# Nanobody replacements against a DUF4440 domain-containing protein

The target is a DUF4440 domain-containing protein from Pseudomonadota.

Target sequence: MPSHVETLIALECSLHEPQIRCSAERLGARLHEQFREFGRSGAVYNRLSILAQVANADVQPTIWAQDFALETLSDDLALLTYRSAHIDQNGQLHRHTNRSSLWQWTDDGWQMRFHQGTPTEAFEKKTTEIGPHCVNGLT

Starting nanobody, numbered sequentially rather than by an antibody scheme: QVQLVESGGGLVQAGGSLRLSCAASGSPVSRLNVGWYRQAPGKQRELVAAIFSSGFTAYADSVKGRFTLSRDNAKNTVYLQMNSLKPEDTAVYYCNVKRGNNYWGQGTQVTVSS

The predicted pose of the binder on its target:
């Protein structure tokens, strides 16, 4: 059975990149029309409000993500879970977050249908290539 | 500094149409991300449509298919064409630009009668 894990991890990580996040068109192409998000702060977003939020952001954080796990729920629906944090200039992690994304296959390809972030305890940054991870904002 | 002036509101019967204008000054509208918000009495202000500097547009589900954004760079104006209006569209409509500071127009009243 072909696995979507590498594809969906790459798509998730691309949404952390400033070039994608600052472009309403590029970010919007990856979000389902009925997209919803419960943000780490408890804020609720839909597709329109998340596009407006990130298009007007002054600062784009460096996001570290690790511990990806994919669960295929159906032919066109997958749950991707992982842990993320912001990384500072010294390589230290802060704002540790448990993340879940529901990805839906559509005529326009994979689109994120739902995202949730929940604050969590600190975890150790994986410094080797043990399992999938990504980082953005420093390329 | 950016200044914004809304116009085009009024009273219209359900099923009717209105076109709102957001005239900008202080910056070319082609370099701005312009959002349209609305606020009904007793409710929080909600974002209903946005046109981004690239020309990309996005809409809230409640107005998708009925509202259309466009931009006239020569007049430095964003338009919100509102069709198939419903009583629940009744609100004060504001255009907004966020560019370090948060810039709002004065608002224009839209009233949709049944």
């Amino acid at each position: 059975m072909p696995s979507h894990v590498e594809t969906l991890i790459a798509l998730e990580c691309s949404l952390h990149e400033p070039q994608i996040r600052c472009s309403a068109e590029r970010l919007g192409a990856r979000l389902h029309e009925q997209f919803r998000e419960f943000g780490r702060s408890g804020a609720v977003y839909n597709r329109l409000s998340i596009l407006a939020q990130v298009a007007n952001a002054d600062v784009q954080p460096t996001i570290w993500a690790q511990d990806f796990a994919l669960e295929t729920l159906s032919d066109d629906l997958a749950l991707l879970t992982y842990r993320s944090a912001h990384i500072d200039q010294n390589g230290q992690l802060h704002r540790h977050t448990n993340r879940s994304s529901l990805w839906q296959w559509t005529d326009d390809g994979w689109q994120m249908r739902f995202h949730q972030g929940t604050p969590t305890e600190a975890f150790e940054k994986k410094t080797t290539e043990i399992g999938p991870h990504c980082v953005n904002g420093l390329t | 500094q950016v200044q914004l002036v809304e116009s085009g509101g009024g009273l219209v019967q359900a099923g009717g149409s209105l076109r709102l204008s957001c005239a900008a000054s202080g910056s070319p509208v082609s370099r701005l991300n312009v959002g349209w918000y609305r606020q009904a009495p007793g409710k929080q202000r909600e974002l209903v449509a946005a046109i981004f500097s690239s020309g990309f547009t996005a809409y809230a589900d409640s107005v998708k298919g009925r509202f259309t954004l466009s931009r006239d760079n020569a007049k430095n104006t964003v338009y919100l064409q509102m069709n198939s209006l419903k009583p629940e569209d009744t609100a004060v409509y504001y255009c907004n630009v966020k560019r370090g500071n948060n810039y709002w127009g004065q608002g224009t009243q839209v009233t949709v009668s049944s």

All structures and binding changes described here are computed predictions, not experimental observations.

## Design 1: P28->I and N33->S

This variant's affinity is estimated to be far lower than that of the starting nanobody, which remains the template for further replacements. Both positions lie in the binder's CDR1. Position 28 makes no lasting target contact as either residue, and S33 hydrogen-bonds to target N56 just as N33 does. Elsewhere, binder F52 replaces K98 in packing against target N56, and the backbone of binder G100 gains a hydrogen bond to target D58. These contacts do not explain the loss, and neither replacement can be singled out.

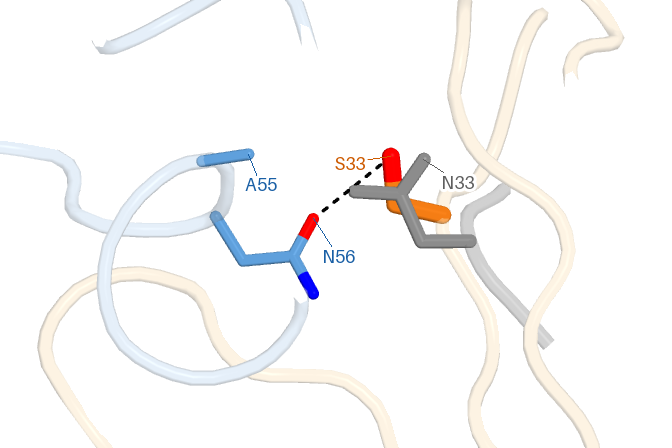
Binder N33->S beside target A55 and N56, with the old side chain in gray, the new one in orange and target residues in blue. Here and below, any dashes link polar atoms that lie close in one sampled model; the text follows the consensus of the predictions, so the two can differ.

## Design 2: F56->L

Taken on its own, F56->L is predicted to disfavor binding, and it is not kept. Binder F56, in CDR2, rests against the target's helical residues A24 and E25. Leucine retains A24 but loses E25, although binder A58 gains contact with target L48. A broad aromatic ring probably covers this surface better than a smaller, branched side chain.

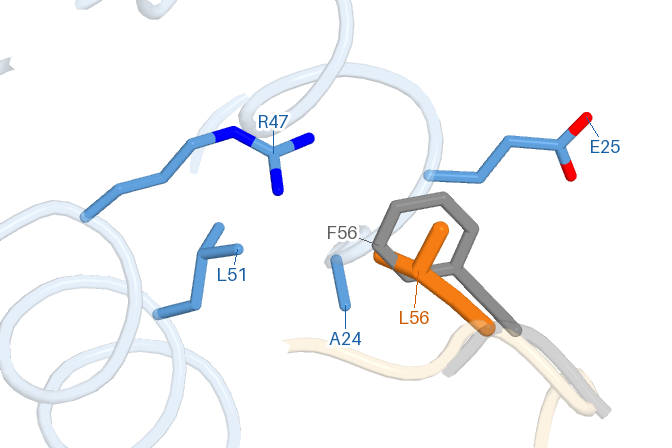
Binder F56->L with target A24, E25, R47 and L51.

## Design 3: F52->W

When F52->W enters the binder, predicted affinity rises, and this design becomes the template. In CDR2, F52 lies against target A24, L51, A52 and A55. Tryptophan keeps the A24 and L51 contacts and hydrogen-bonds to target N56, against which binder K98 no longer packs. The gain plausibly comes from the indole NH, a donor that phenylalanine lacks.

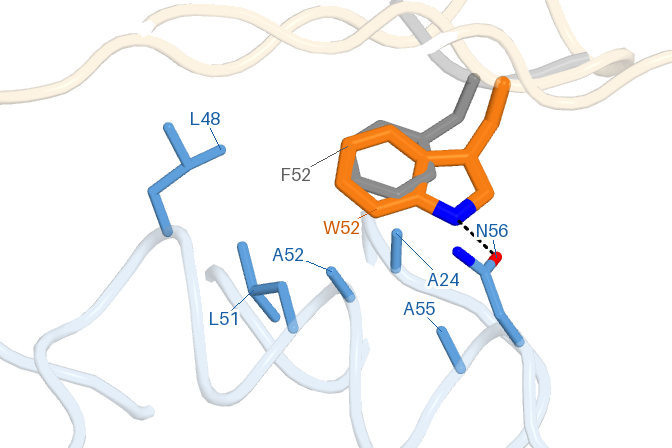
Binder F52->W with target A24, L48, L51, A52, A55 and N56.

## Design 4: F56->I and K98->Y

With these replacements, the binder is expected to rank far below the template, which is retained. In the template, binder F56 covers target A24 and E25, while K98 in CDR3 forms a salt bridge with target D58. The variant lacks both that ring and that charge, but it cannot be placed reliably on the target, so its contacts are unknown.

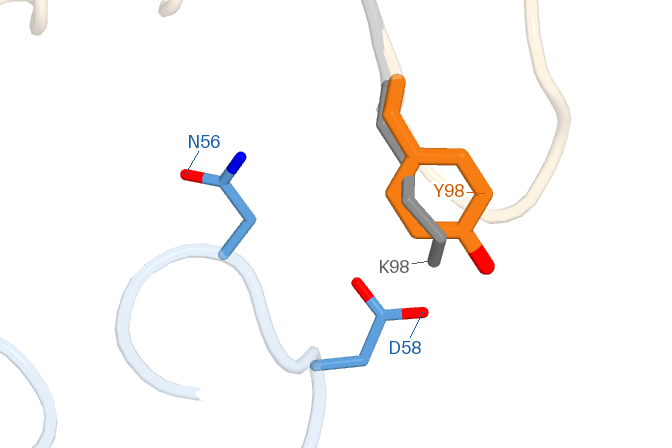
Binder K98->Y, overlaid on the template's pose, with target N56 and D58.

## Design 5: A50->E

Against the template, A50->E is computed to be far worse, and it is dropped. Binder A50, in CDR2, only grazes target L48, and the variant has no dependable binding geometry. A likely cause is the cost of burying a carboxylate beside a nonpolar stretch of helix.

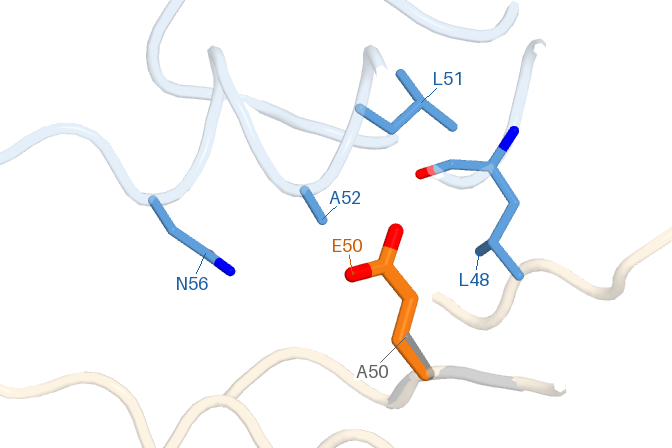
Binder A50->E, overlaid on the template's pose, with target L48, L51, A52 and N56.

## Design 6: F56->K

The F56->K variant's estimated affinity is far below the template's, so F56 stays. Lysine could in principle pair with target E25, but no well-defined complex emerges. A flexible, charged chain seems a poor substitute for a ring lying across target A24 and E25.

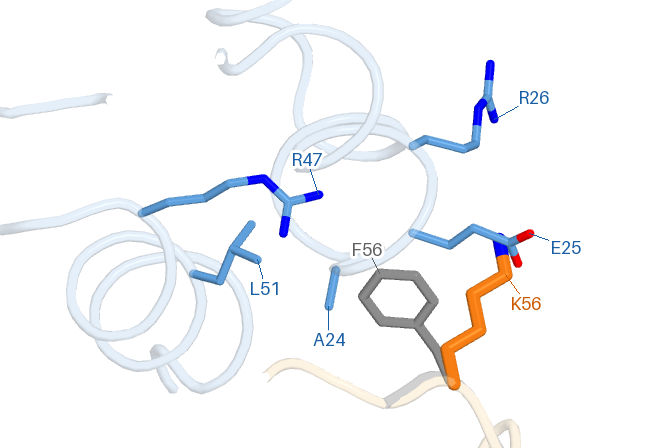
Binder F56->K, overlaid on the template's pose, with target A24, E25, R26, R47 and L51.

## Design 7: F56->S, Y59->A and G100->S

Taken together, these replacements are predicted to disfavor binding strongly, and none is kept. In the template, binder Y59 in CDR2 and G100 in CDR3 only brush target L48 and D58, respectively. The variant's placement is uncertain. Losing the F56 ring fits the earlier results, though its share is not isolated here.

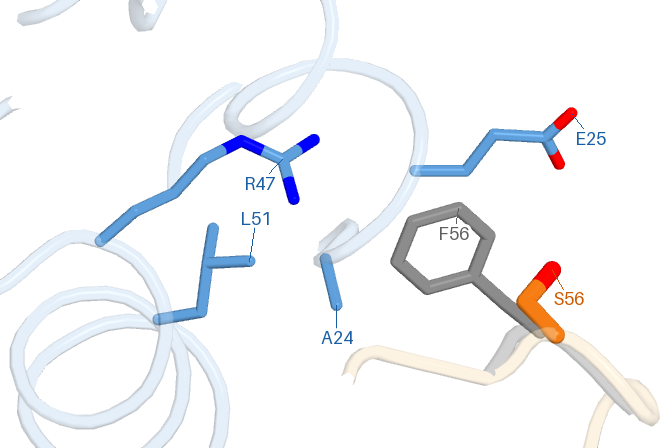
Binder F56->S, overlaid on the template's pose, with target A24, E25, R47 and L51.

## Design 8: F56->L and K98->R

When both replacements are made, modelled affinity falls sharply, and the template stands. Arginine preserves the charge that binder K98 offers target D58, while leucine is already unfavorable alone in design 2. Without a trustworthy bound arrangement, the effect of arginine remains unclear.

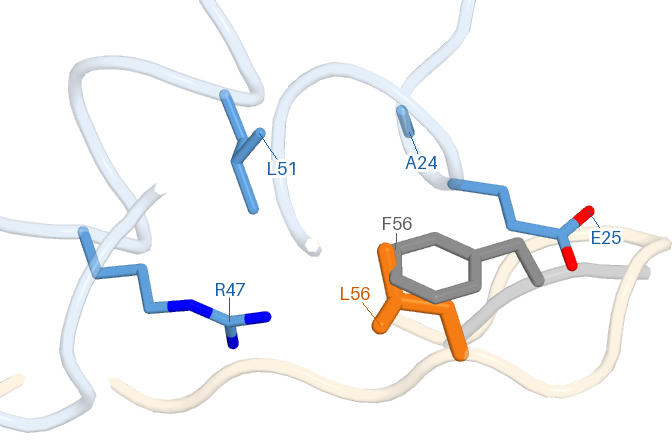
Binder F56->L with target A24, E25, R47 and L51.

## Design 9: F56->Y

With F56->Y, the binder is expected to rank alongside the template, which keeps F56. Tyrosine preserves the packing against target A24 and E25 and adds a hydrogen bond to target R47. That bond brings no clear benefit here, perhaps because it merely replaces bonds to water.

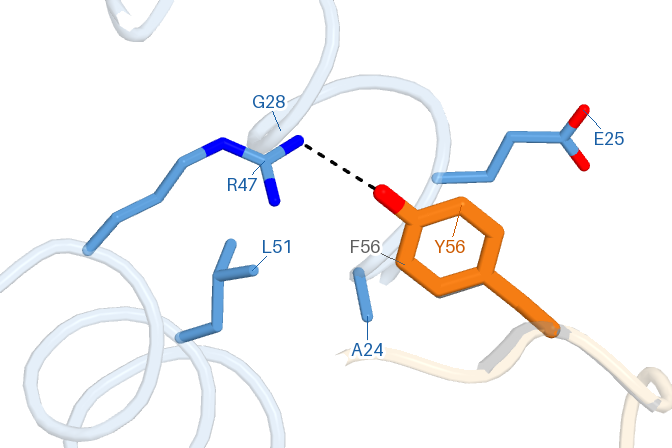
Binder F56->Y with target A24, E25, G28, R47 and L51.

## Design 10: A50->Y, Y59->F and R99->K

Relative to the template, this design is predicted to bind better, and all three replacements carry forward. Where binder A50 scarcely reaches target L48, Y50 packs against target A52 and hydrogen-bonds to N56, while binder W52 loses its own bond to that asparagine. Binder position 59 still only skims target L48, and position 99 in CDR3 has no persistent contact before or after. The contacts suggest that Y50 usefully fills spare room, although it is not tested alone.

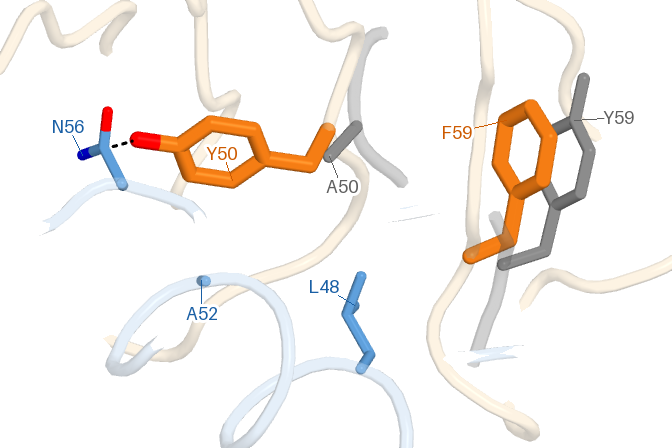
Binder A50->Y and Y59->F with target L48, A52 and N56.

## Design 11: N33->R, F56->W and G100->D

This variant's affinity is estimated to be far lower than the template's, and it is discarded. Binder R33 keeps a hydrogen bond to target N56, packs against it and also bonds to its backbone. Binder W56 reaches target L51 as well as A24 and E25, and binder W52 regains its bond to target N56. However, binder D100 loses the backbone hydrogen bond that G100 makes to target D58 in this template, and framework K64 sits near the like-charged target R47. Those costs, or crowding by the larger side chains, may outweigh the added contacts.

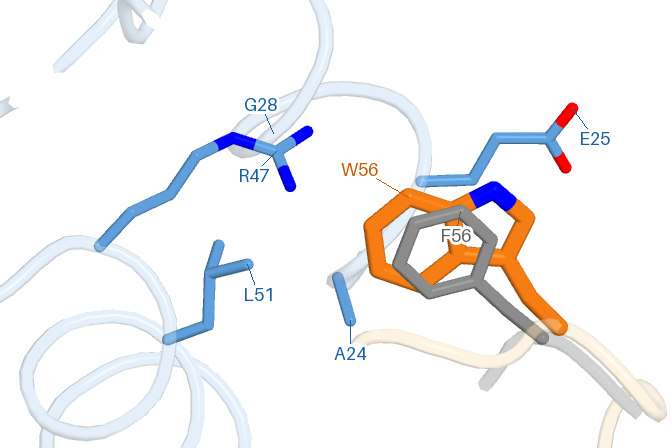
Binder F56->W with target A24, E25, G28, R47 and L51.

## Design 12: Y50->A, W52->F and G100->S

As a set, these replacements are computed to weaken binding, so the template is unchanged. Binder A50 gives up target A52 and N56 for a marginal contact with L48, and binder S100 loses the backbone bond to target D58. Binder F52 adds target A52 to the A24, L51 and A55 contacts of tryptophan, and binder K98 gains packing against target N56. The result is consistent with undoing earlier gains at positions 50 and 52, though S100 may contribute.

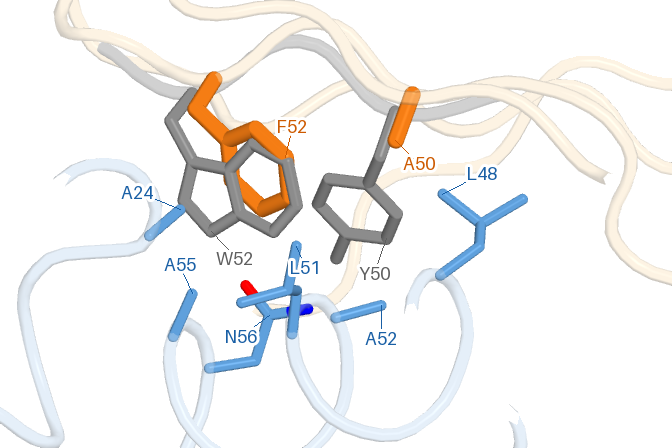
Binder Y50->A and W52->F with target A24, L48, L51, A52, A55 and N56.

## Design 13: G100->I

When G100->I is introduced, predicted affinity falls, and glycine is retained. The backbone hydrogen bond to target D58 gives way to a glancing contact, although binder W52 recovers its bond to target N56. Glycine may permit a loop shape that is harder for the branched isoleucine to adopt.

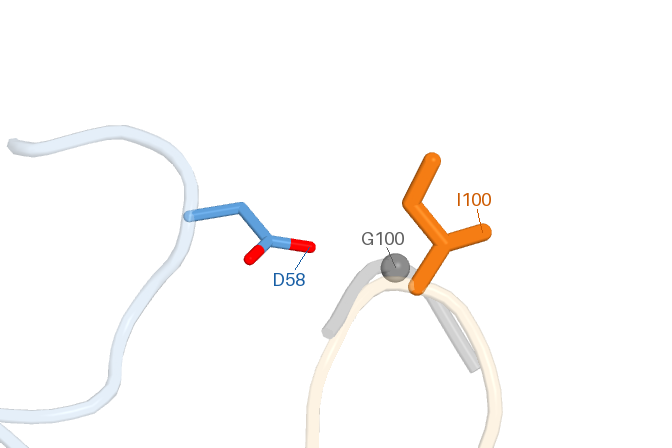
Binder G100->I with target D58.

## Design 14: Y50->W and F56->Y

With this pair, the binder is expected to rank above the template, and it takes over that role. Binder W50 trades tyrosine's hydrogen bond to target N56 for wider packing across L48, A52 and N56, and binder W52 bonds to that asparagine again. Binder Y56 keeps target A24 and E25 and adds a hydrogen bond to R47. Since F56->Y alone is neutral on an earlier template, W50 is the likelier source of the gain, but a joint effect is possible.

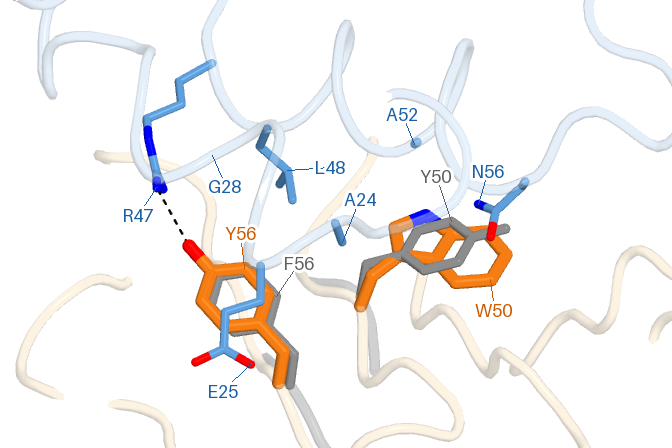
Binder Y50->W and F56->Y with target A24, E25, G28, R47, L48, A52 and N56.

## Design 15: Y56->F, K98->A and G100->D

Compared with the template, this design is predicted to be about equivalent, and it is not adopted. Binder F56 keeps its packing but loses the bond to target R47, while binder A98 contacts target N56 as K98 does. Binder D100 exchanges the backbone bond to target D58 for a close approach of like charges. The contacts do not explain why these losses are tolerated.

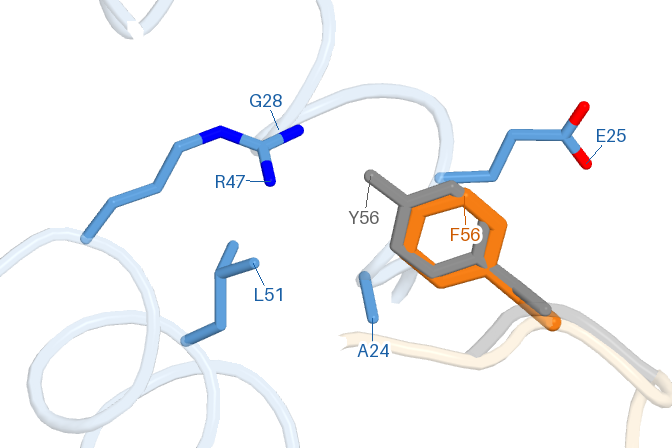
Binder Y56->F with target A24, E25, G28, R47 and L51.

## Resulting sequence and target preferences

Design 14 is the best overall, with a confidently modelled interface and far better predicted binding than the starting nanobody. It carries A50->W, F52->W, F56->Y, Y59->F and R99->K.

Final sequence: QVQLVESGGGLVQAGGSLRLSCAASGSPVSRLNVGWYRQAPGKQRELVAWIWSSGYTAFADSVKGRFTLSRDNAKNTVYLQMNSLKPEDTAVYYCNVKKGNNYWGQGTQVTVSS

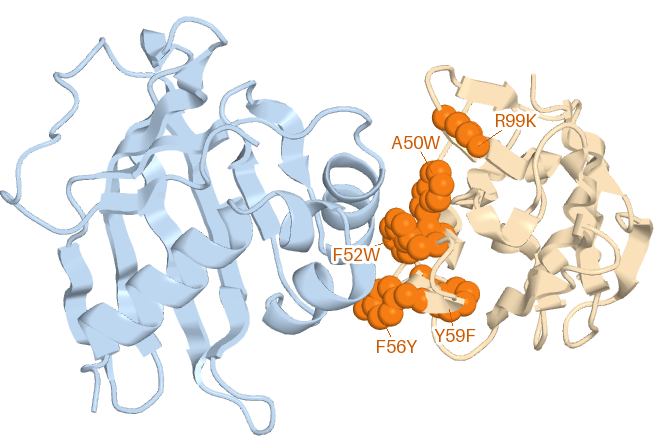
The final complex, with the target in pale blue, the binder in pale orange and side chains that differ from the start as orange spheres.

The predictions favor three aromatic CDR2 side chains against the target's helices. Binder position 50 suits a large ring, with tryptophan spanning target L48, A52 and N56. Position 52 prefers tryptophan, which covers target A24, L51 and A55 and hydrogen-bonds to N56. Position 56 accepts phenylalanine or tyrosine over target A24 and E25.

Around this core, binder N33 bonds to target N56, framework L47 rests against target L48 and S49, and framework K64 pairs with target E33, though neither framework position is varied. In CDR3, glycine is favored over isoleucine at position 100, but K98 and G100 can both be replaced in at least one combination. The predictions argue against glutamate at binder position 50, against non-aromatic residues at position 56, and against assuming that extra contacts alone improve a design.